# Reviewing an antibody Fv designed against a DUF1918 protein

The starting design was an antibody Fv that lay across strands and loops of a DUF1918 domain-containing protein from Nocardioidaceae, mostly through its light chain. All structures and binding effects described here came from a prediction model, not from laboratory tests.

Target: MDNEPNVILRGGPADGEVRRLPELGEPMPYEDEGGGSITYFDTGETAEQAGVALRVYEPHRRPG

Starting design: VH: QVQLLQSGAELVRPGSSVKISCKASGYTFTNDEMHWVKQRPGQGLEWIGQINPDDGDTHYNGNFRDKATLTADKSSSTAYMHLSSLTSEDSAVYFCAREDDRTLSMAYWGQGTLVTVSA VL: DIQMTQSPASLSVSVGETVTITCRASENIRLLLIWYQQKQGKSPQLLVYAASRLADGVPSRFSGSGSGTQYSLKINSLQSEDFGSYYCQHDYDDPLTFGAGTKLEIK

Predicted starting complex, target first:
């Protein structure tokens, strides 16, 4: 239950990674290996992976 | 706590220029993008551009690329917008607004600076 | 540029009524939709970010919804302090653009 992912990241440095976020819809900060910081946002799209529904998050397209 | 205090109203002639200031307090000035927004009397909001106060990087609305220049002074925690070649179309209230790092939205706004361009 | 089409342009309603304001984007903005409230003579204030997330301090009678190109702001049980103008804004790509606004007048 607590370990079941609910988000898949699409694009950016974390492409293909899954996460368990406590609050869907909230932006997700991400710090890449090079020290860069980007924020992933809920797209409203759902994907399925191994029978699990995952909300798709994508990187913010603008600086900020 | 967070406060953006803008310079006072400007009454200027066509063809001149003006520089509006936006002094930040209550947060670390270099941590967040500063945006500028135009509102003509009785009209909606129009994004002018943004600046990263840490490195001076800017992004402009194409409509303002030859009109507005954004700068920031880290030592005084103050953002500036220079408007050139003023016409009556530039008469408006101008806001600075700080982007919030969690929401990436304009969460904190200055009080606005009225610019009136009059012959 | 992404065009934001906001409706209605104005609305006259009584305290206690429920109001819905809509915003259509000219392309899919993937929930990167923000709502602001601007009271007469004041600066805009953030209400909603990421289409549906309420900003801190915003009463629960406000709610945002939508996806793709269609978004809404709903105000349940309207209060007298809710009058003013409301603007949507996308944060998907440069330039940021706003809807033309909705002026909410208390009857």
């Amino acid at each position: 239950m607590d370990n079941e992912p609910n988000v898949i990241l699409r694009g950016g440095p974390a492409d293909g990674e899954v996460r368990r976020l406590p609050e869907l819809g909230e932006p997700m900060p991400y710090e890449d290996e090079g020290g860069g910081s980007i924020t992933y946002f809920d797209t409203g799209e759902t994907a399925e992976q191994a029978g699990v529904a995952l909300r798709v998050y994508e990187p913010h397209r603008r600086p900020g | 706590q967070v406060q953006l205090l803008q310079s006072g109203a400007e009454l200027v002639r066509p063809g001149s220029s003006v520089k509006i200031s936006c002094k930040a307090s209550g947060y670390t000035f270099t941590n967040d993008e500063m945006h500028w927004v135009k509102q003509r009397p009785g009209q909606g909001l129009e994004w002018i551009g943004q600046i990263n106060p840490d490195d001076g990087d800017t992004h402009y609305n194409g409509n303002f690329r030859d009109k507005a220049t954004l700068t920031a002074d880290k030592s005084s925690s103050t953002a500036y917008m220079h408007l050139s070649s003023l016409t009556s179309e530039d008469s408006a209230v101008y806001f600075c607004a700080r982007e919030d790092d969690r929401t990436l939205s304009m969460a904190y706004w200055g009080q606005g600076t009225l610019v009136t361009v009059s012959a | 540029d992404i065009q934001m089409t906001q409706s209605p342009a104005s609305l006259s309603v009584s305290v206690g009524e429920t109001v819905t304001i809509t915003c259509r984007a000219s392309e899919n903005i993937r929930l990167l939709l923000i709502w602001y409230q601007q009271k007469q003579g004041k600066s805009p204030q953030l209400l909603v970010y990421a289409a549906s997330r309420l900003a801190d301090g915003v009463p629960s009678r406000f709610s945002g919804s939508g996806s793709g190109t269609q978004y809404s702001l709903k105000i349940n049980s309207l209060q007298s302090e809710d009058f003013g103008s409301y603007y949507c804004q996308h944060d998907y790509d440069d330039p940021l653009t706003f809807g033309a606004g909705t002026k909410l007048e208390i009857k």

H: and L: mark the binder's heavy and light chains, each numbered sequentially, and unprefixed residues belong to the target. Each mutant was compared with the parent, the best design up to that point.

At one edge, L:R53, L:Y49 and H:R102 engaged the acidic loop from E23 to P27. In the middle, H:L104, L:L31 and L:L32 covered much of T39 to G44, while L:R30 paired with E58. At the other edge, L:D91, L:D93 and L:D94 formed salt bridges with R61 and R62 in the target's tail.

## L:R53E and L:D93Y

L:R53E with L:D93Y reduced predicted binding. The arginine had formed salt bridges with E23 and E26 and a hydrogen bond to the L24 backbone. Glutamate lost all three and put a negative charge beside E26, a likely source of repulsion. L:Y93 also gave up the salt bridge to R61.

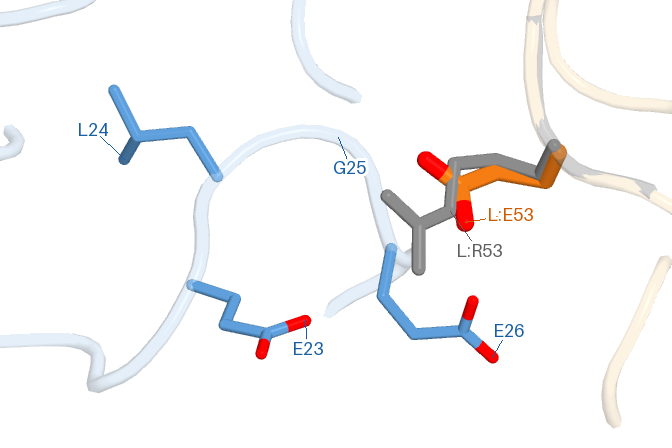
L:R53E beside E23 to E26, with the old side chain gray, the new one orange and target residues blue. The close-ups each come from a single predicted structure, whose polar contacts are dashed; a bond that most other predictions lack is treated as absent in the text.

## H:R102M and L:L96Q

The mutant carrying H:R102M and L:L96Q was a poorer predicted binder. Uncharged methionine could not keep the salt bridge to E26 and only grazed P27. L:Q96 still rested against R62, but the L:D93 bridge to R61 disappeared, so lost charge pairing may explain the decline.

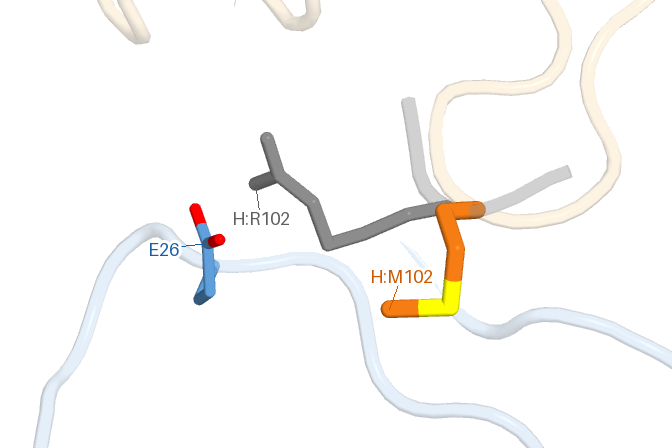
H:R102M near E26.

## L:Y49I, L:R53T, L:D94Y and L:L96A

Combining L:Y49I, L:R53T, L:D94Y and L:L96A greatly reduced predicted binding. The model found no reliable placement, leaving no new contacts to inspect. The replaced residues had gripped both the acidic loop and R62, so both edges were probably weakened at once.

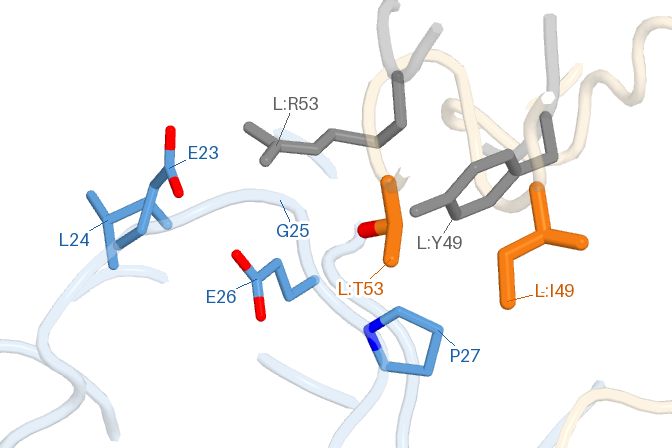
L:R53T and L:Y49I alongside E23 to P27.

## H:L104V, L:L32Y, L:R53S and L:L96I

With H:L104V, L:L32Y, L:R53S and L:L96I, the Fv was far less likely to bind, by the model. Its position was uncertain. The leucines at H:104 and L:32 had both touched F41 and H60. Shortening one and enlarging the other may have spoiled that fit, while serine removed the charge facing E23 and E26.

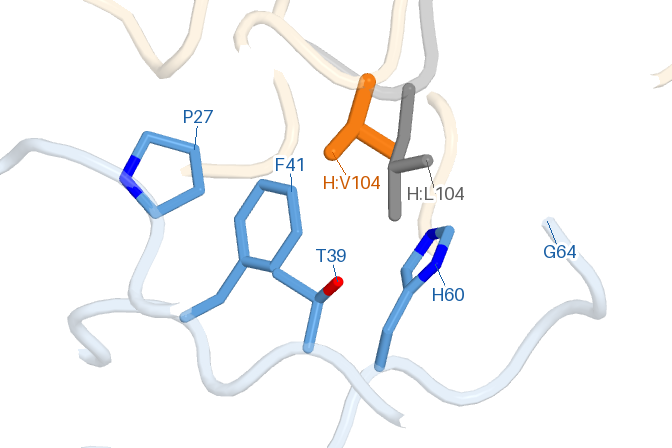
H:L104V among P27, T39, F41 and H60.

## H:Q50E and L:Y49M

H:Q50E and L:Y49M together made a poorer predicted binder. H:E50 traded hydrogen bonds with R62 and the P63 backbone for a salt bridge to R62. L:M49 kept neither the tyrosine's hydrogen bond to E26 nor its contact with P27, and H:R102 also let go of E26. The new bridge apparently did not make up for these losses.

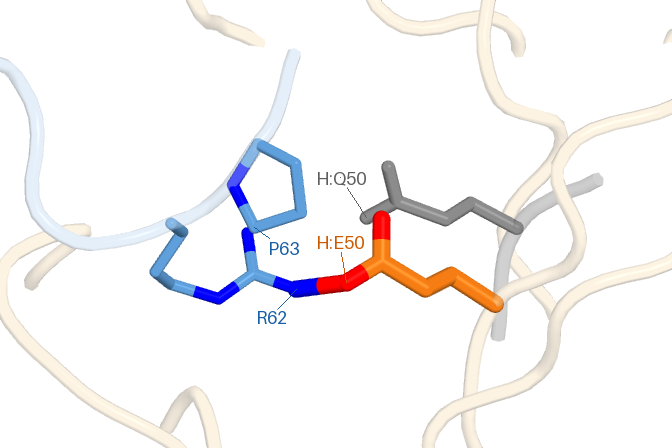
H:Q50E beside R62 and P63.

## H:E99S, L:L31M, L:D91Y and L:L96T

The set H:E99S, L:L31M, L:D91Y and L:L96T reduced predicted binding. H:S99 and L:M31 lost touch with G64 and G44, respectively, while L:T96 stayed against R62. L:Y91 kept its backbone hydrogen bond to H60 but lost the aspartate's other bond to H60 and its salt bridge to R62. New tail contacts from L:Y92 and L:D94 did not seem to compensate.

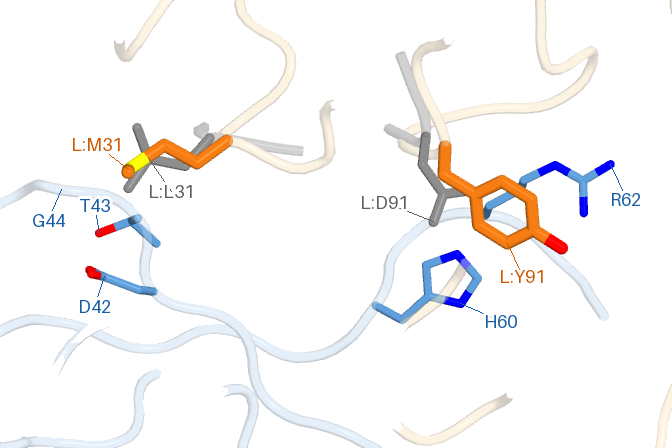
L:L31M and L:D91Y with D42 to G44, H60 and R62.

## L:L31K and L:Y92W

After L:L31K and L:Y92W, predicted binding was sharply reduced. No dependable pose emerged. The leucine had lain against D42 to G44, and the tyrosine against R61. A flexible, charged lysine or a bulkier tryptophan might have fitted badly, but their effects could not be separated.

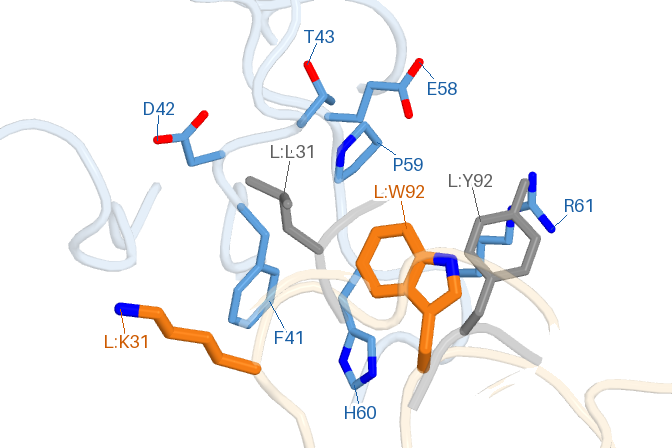
L:Y92W and L:L31K near F41 to T43 and E58 to R61.

## L:R30K and L:D91F

L:R30K with L:D91F improved predicted binding. Lysine kept the E58 salt bridge and T43 contact and added contact with F41, despite nearing the like charge of R10. L:F91 lay against H60 and retained the backbone hydrogen bond, a plausible use of an aromatic ring beside histidine. It lost the R62 salt bridge, which H:E99 took up, and H:R102 lost its bridge to E26. This mutant became the parent.

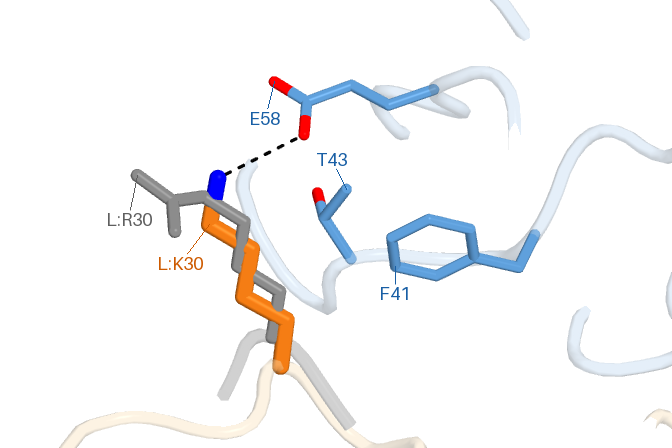
L:R30K with F41, T43 and E58.

## H:Q50R and L:R53K

Adding H:Q50R and L:R53K gave a better predicted binder. H:Q50 had by now only brushed P63, whereas arginine lay against R61. H:E99 switched its salt bridge from R62 to R61, perhaps offsetting the repulsion between the two arginines. L:K53 lost the E26 bridge but still held E23 and the L24 backbone, and H:L104 regained contact with F41. Both mutations were carried forward.

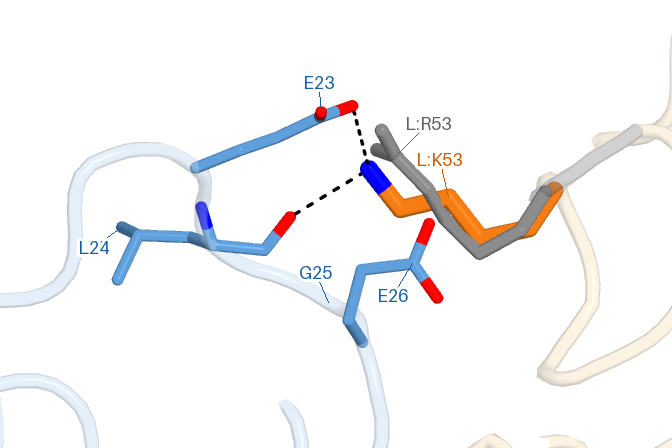
L:R53K beside E23 to E26.

## H:R50Y and H:R102M

H:R50Y plus H:R102M left the Fv much less likely to bind, by the model. The pose shifted, with H:Y50 and H:E99 engaging R62 instead of R61, and H:L104 leaving P27 and T39. Position H:102 made only faint contact before and after, so the disrupted arrangement around R61 seemed the likelier cause.

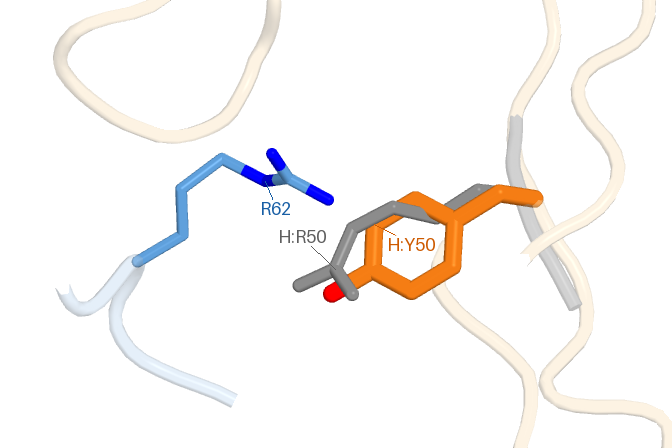
H:R50Y near R62, with the old binder laid onto the new pose.

## L:L31G and L:Y49G

The double mutant L:L31G and L:Y49G was a far poorer predicted binder. Glycine has no side chain to replace the leucine against D42 to G44 or the tyrosine against E26 and P27, and neither position held a stable contact. The Fv shifted and L:K53 lost E23 and L24, suggesting that the removed side chains had helped seat it.

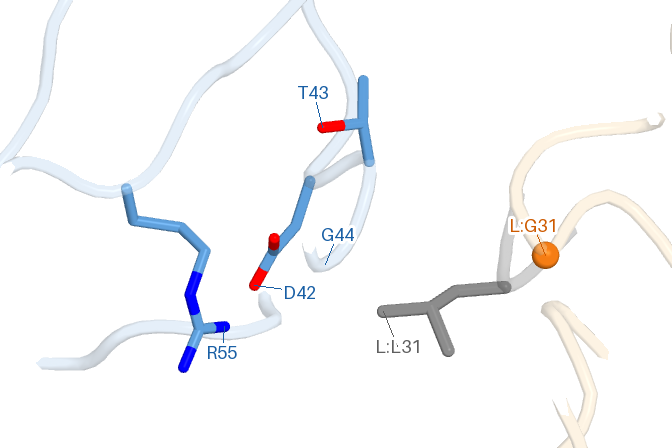
L:L31G with D42 to G44 and R55.

## L:L31M, L:L32I, L:Y49R and L:F91N

Together, L:L31M, L:L32I, L:Y49R and L:F91N reduced predicted binding substantially. In a shifted pose, L:R49 gained a salt bridge to E26 and L:N91 a hydrogen bond to R62. However, the four positions lost their close contacts with D42, F41, P27 and H60, respectively, and H:R50 and H:E99 left R61. The new polar bonds appeared to be a poor exchange for close fit.

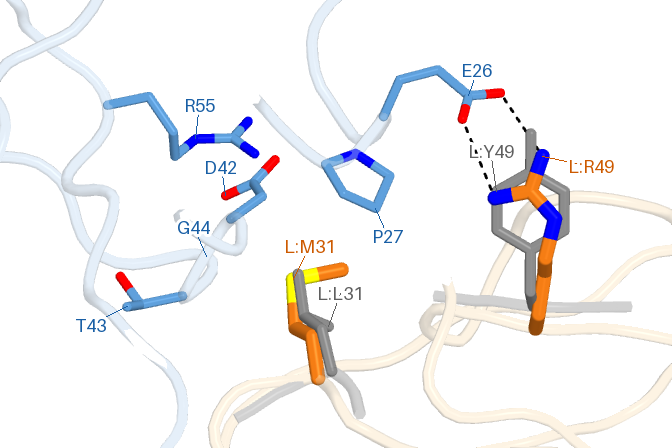
L:L31M and L:Y49R with E26, P27 and D42 to G44.

## H:D101E, L:L32Q, L:Y92L and L:D93E

With H:D101E, L:L32Q, L:Y92L and L:D93E, predicted binding improved. Glutamate, one carbon longer than aspartate, reached a hydrogen bond to T39 from H:101. L:Q32 kept the F41 contact while its amide bonded to the D42 backbone. L:L92 settled against F41, which the tyrosine had only skimmed in the parent. Position L:93 had no stable contact before or after. No mutation could be credited alone, and all four entered the parent.

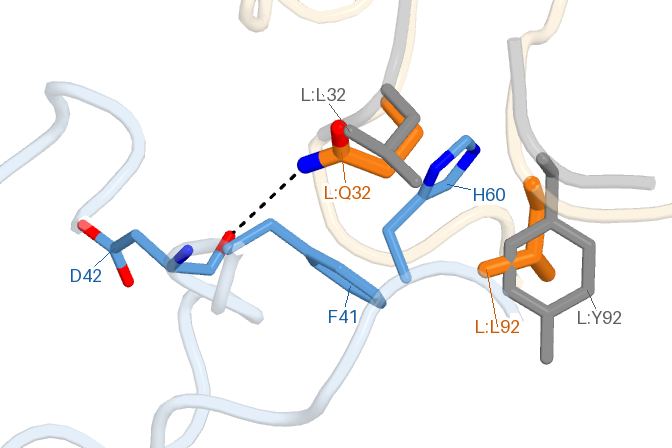
L:L32Q and L:Y92L around F41, D42 and H60.

## L:L31I and L:Q32Y

L:L31I and L:Q32Y made binding far less likely, by the model. The Fv could not be placed with confidence. Isoleucine branches closer to the backbone than leucine and may have suited D42 to G44 less well. Tyrosine replaced the amide bonded to D42, and both mutants containing L:Y32 lacked a reliable pose, hinting at too little room beside F41.

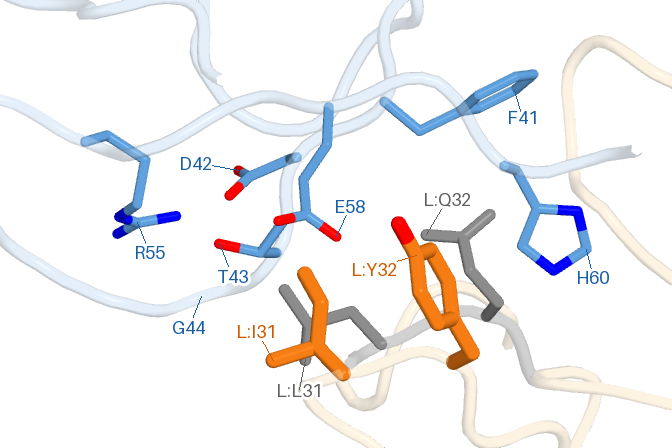
L:L31I and L:Q32Y near F41 to G44, E58 and H60.

## H:R50Q, H:N52D, L:Q32L and L:F91G

The combination of H:R50Q, H:N52D, L:Q32L and L:F91G was a much poorer predicted binder. H:Q50 lost R61, L:L32 could not bond to the D42 backbone, and L:G91 left H60 with only a glancing contact. H:E101 and H:L104 also came away from T39. Position H:52 had no stable target contact in either form.

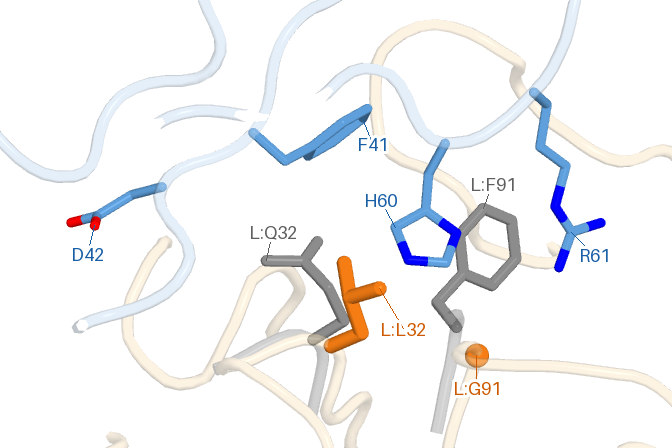
L:Q32L and L:F91G with F41, D42, H60 and R61.

## H:R50Q and L:Q32L

On their own, H:R50Q and L:Q32L reduced predicted binding. These reversions again cost the R61 contact and the D42 hydrogen bond, and L:L92 slipped off F41. The decline was smaller than in the previous mutant, implicating L:F91G or H:N52D in the extra loss there. L:F91G was the stronger suspect because it removed a ring from the interface.

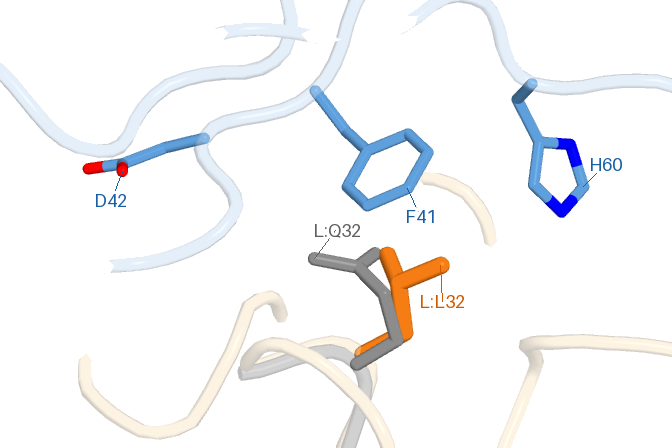
L:Q32L near F41, D42 and H60.

## H:N52D, H:L104W, L:K53S and L:L92M

H:N52D, H:L104W, L:K53S and L:L92M together greatly reduced predicted binding. Tryptophan touched F41 and H60 but lost the leucine's contacts with P27 and T39, and its bulk may have driven the accompanying shift in pose. L:S53 bonded to E26 but lost E23 and L24. L:M92, L:K30 and L:Q32 all left F41, while H:D52 made no stable contact.

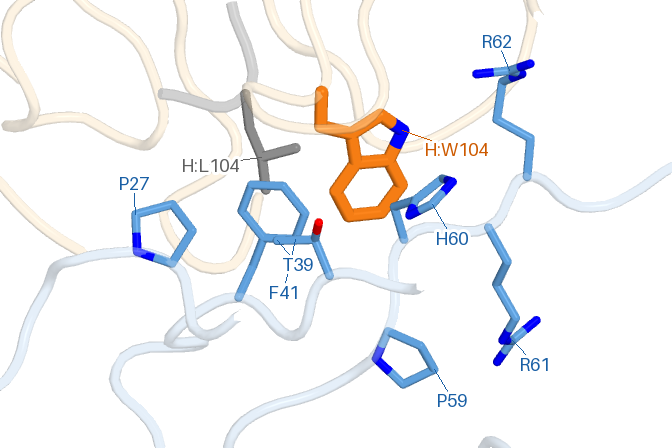
H:L104W among P27, T39, F41 and P59 to R62.

## The resulting design

The best design carried H:Q50R, H:D101E, L:R30K, L:L32Q, L:R53K, L:D91F, L:Y92L and L:D93E. It was a far better predicted binder than the start, with a confidently modelled interface.

Final design: VH: QVQLLQSGAELVRPGSSVKISCKASGYTFTNDEMHWVKQRPGQGLEWIGRINPDDGDTHYNGNFRDKATLTADKSSSTAYMHLSSLTSEDSAVYFCAREDERTLSMAYWGQGTLVTVSA VL: DIQMTQSPASLSVSVGETVTITCRASENIKLQLIWYQQKQGKSPQLLVYAASKLADGVPSRFSGSGSGTQYSLKINSLQSEDFGSYYCQHFLEDPLTFGAGTKLEIK

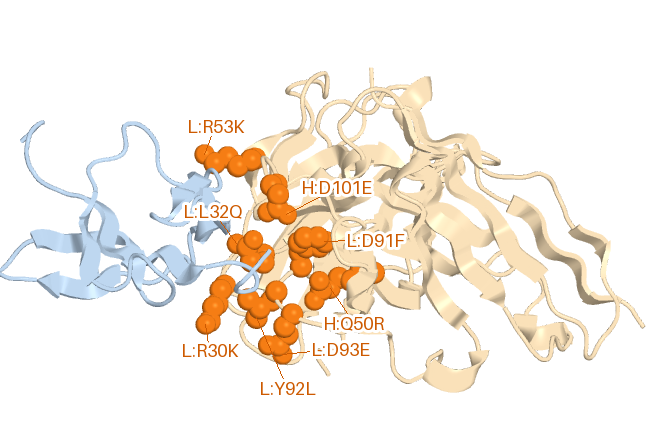
The final complex, with the target pale blue, the binder pale orange and side chains that differ from the start as orange spheres.

## What the predictions favored against this target

Every mutant changed several residues, so these preferences are inferences. The predictions favored a close fit around F41, supplied by H:L104, L:K30, L:Q32 and L:L92, with L:L31 against D42 to G44 and L:F91 against H60. Polar side chains suited places where they could reach a partner, as L:Q32 did with the D42 backbone and H:E101 with T39.

The acidic loop favored a positive residue at L:53 and tyrosine at L:49, while E58 paired with a positive residue at L:30. In the tail, the preferred arrangement held R61 with H:R50 and H:E99, and the original salt bridges to R62 proved dispensable.

The predictions argued against acidic or small polar residues at L:53, tyrosine at L:32, and glycine in place of a contacting side chain. Every mutant that replaced L:L31, L:Y49 or H:L104 was a poorer predicted binder, and extra salt bridges did not rescue those that lost the central fit.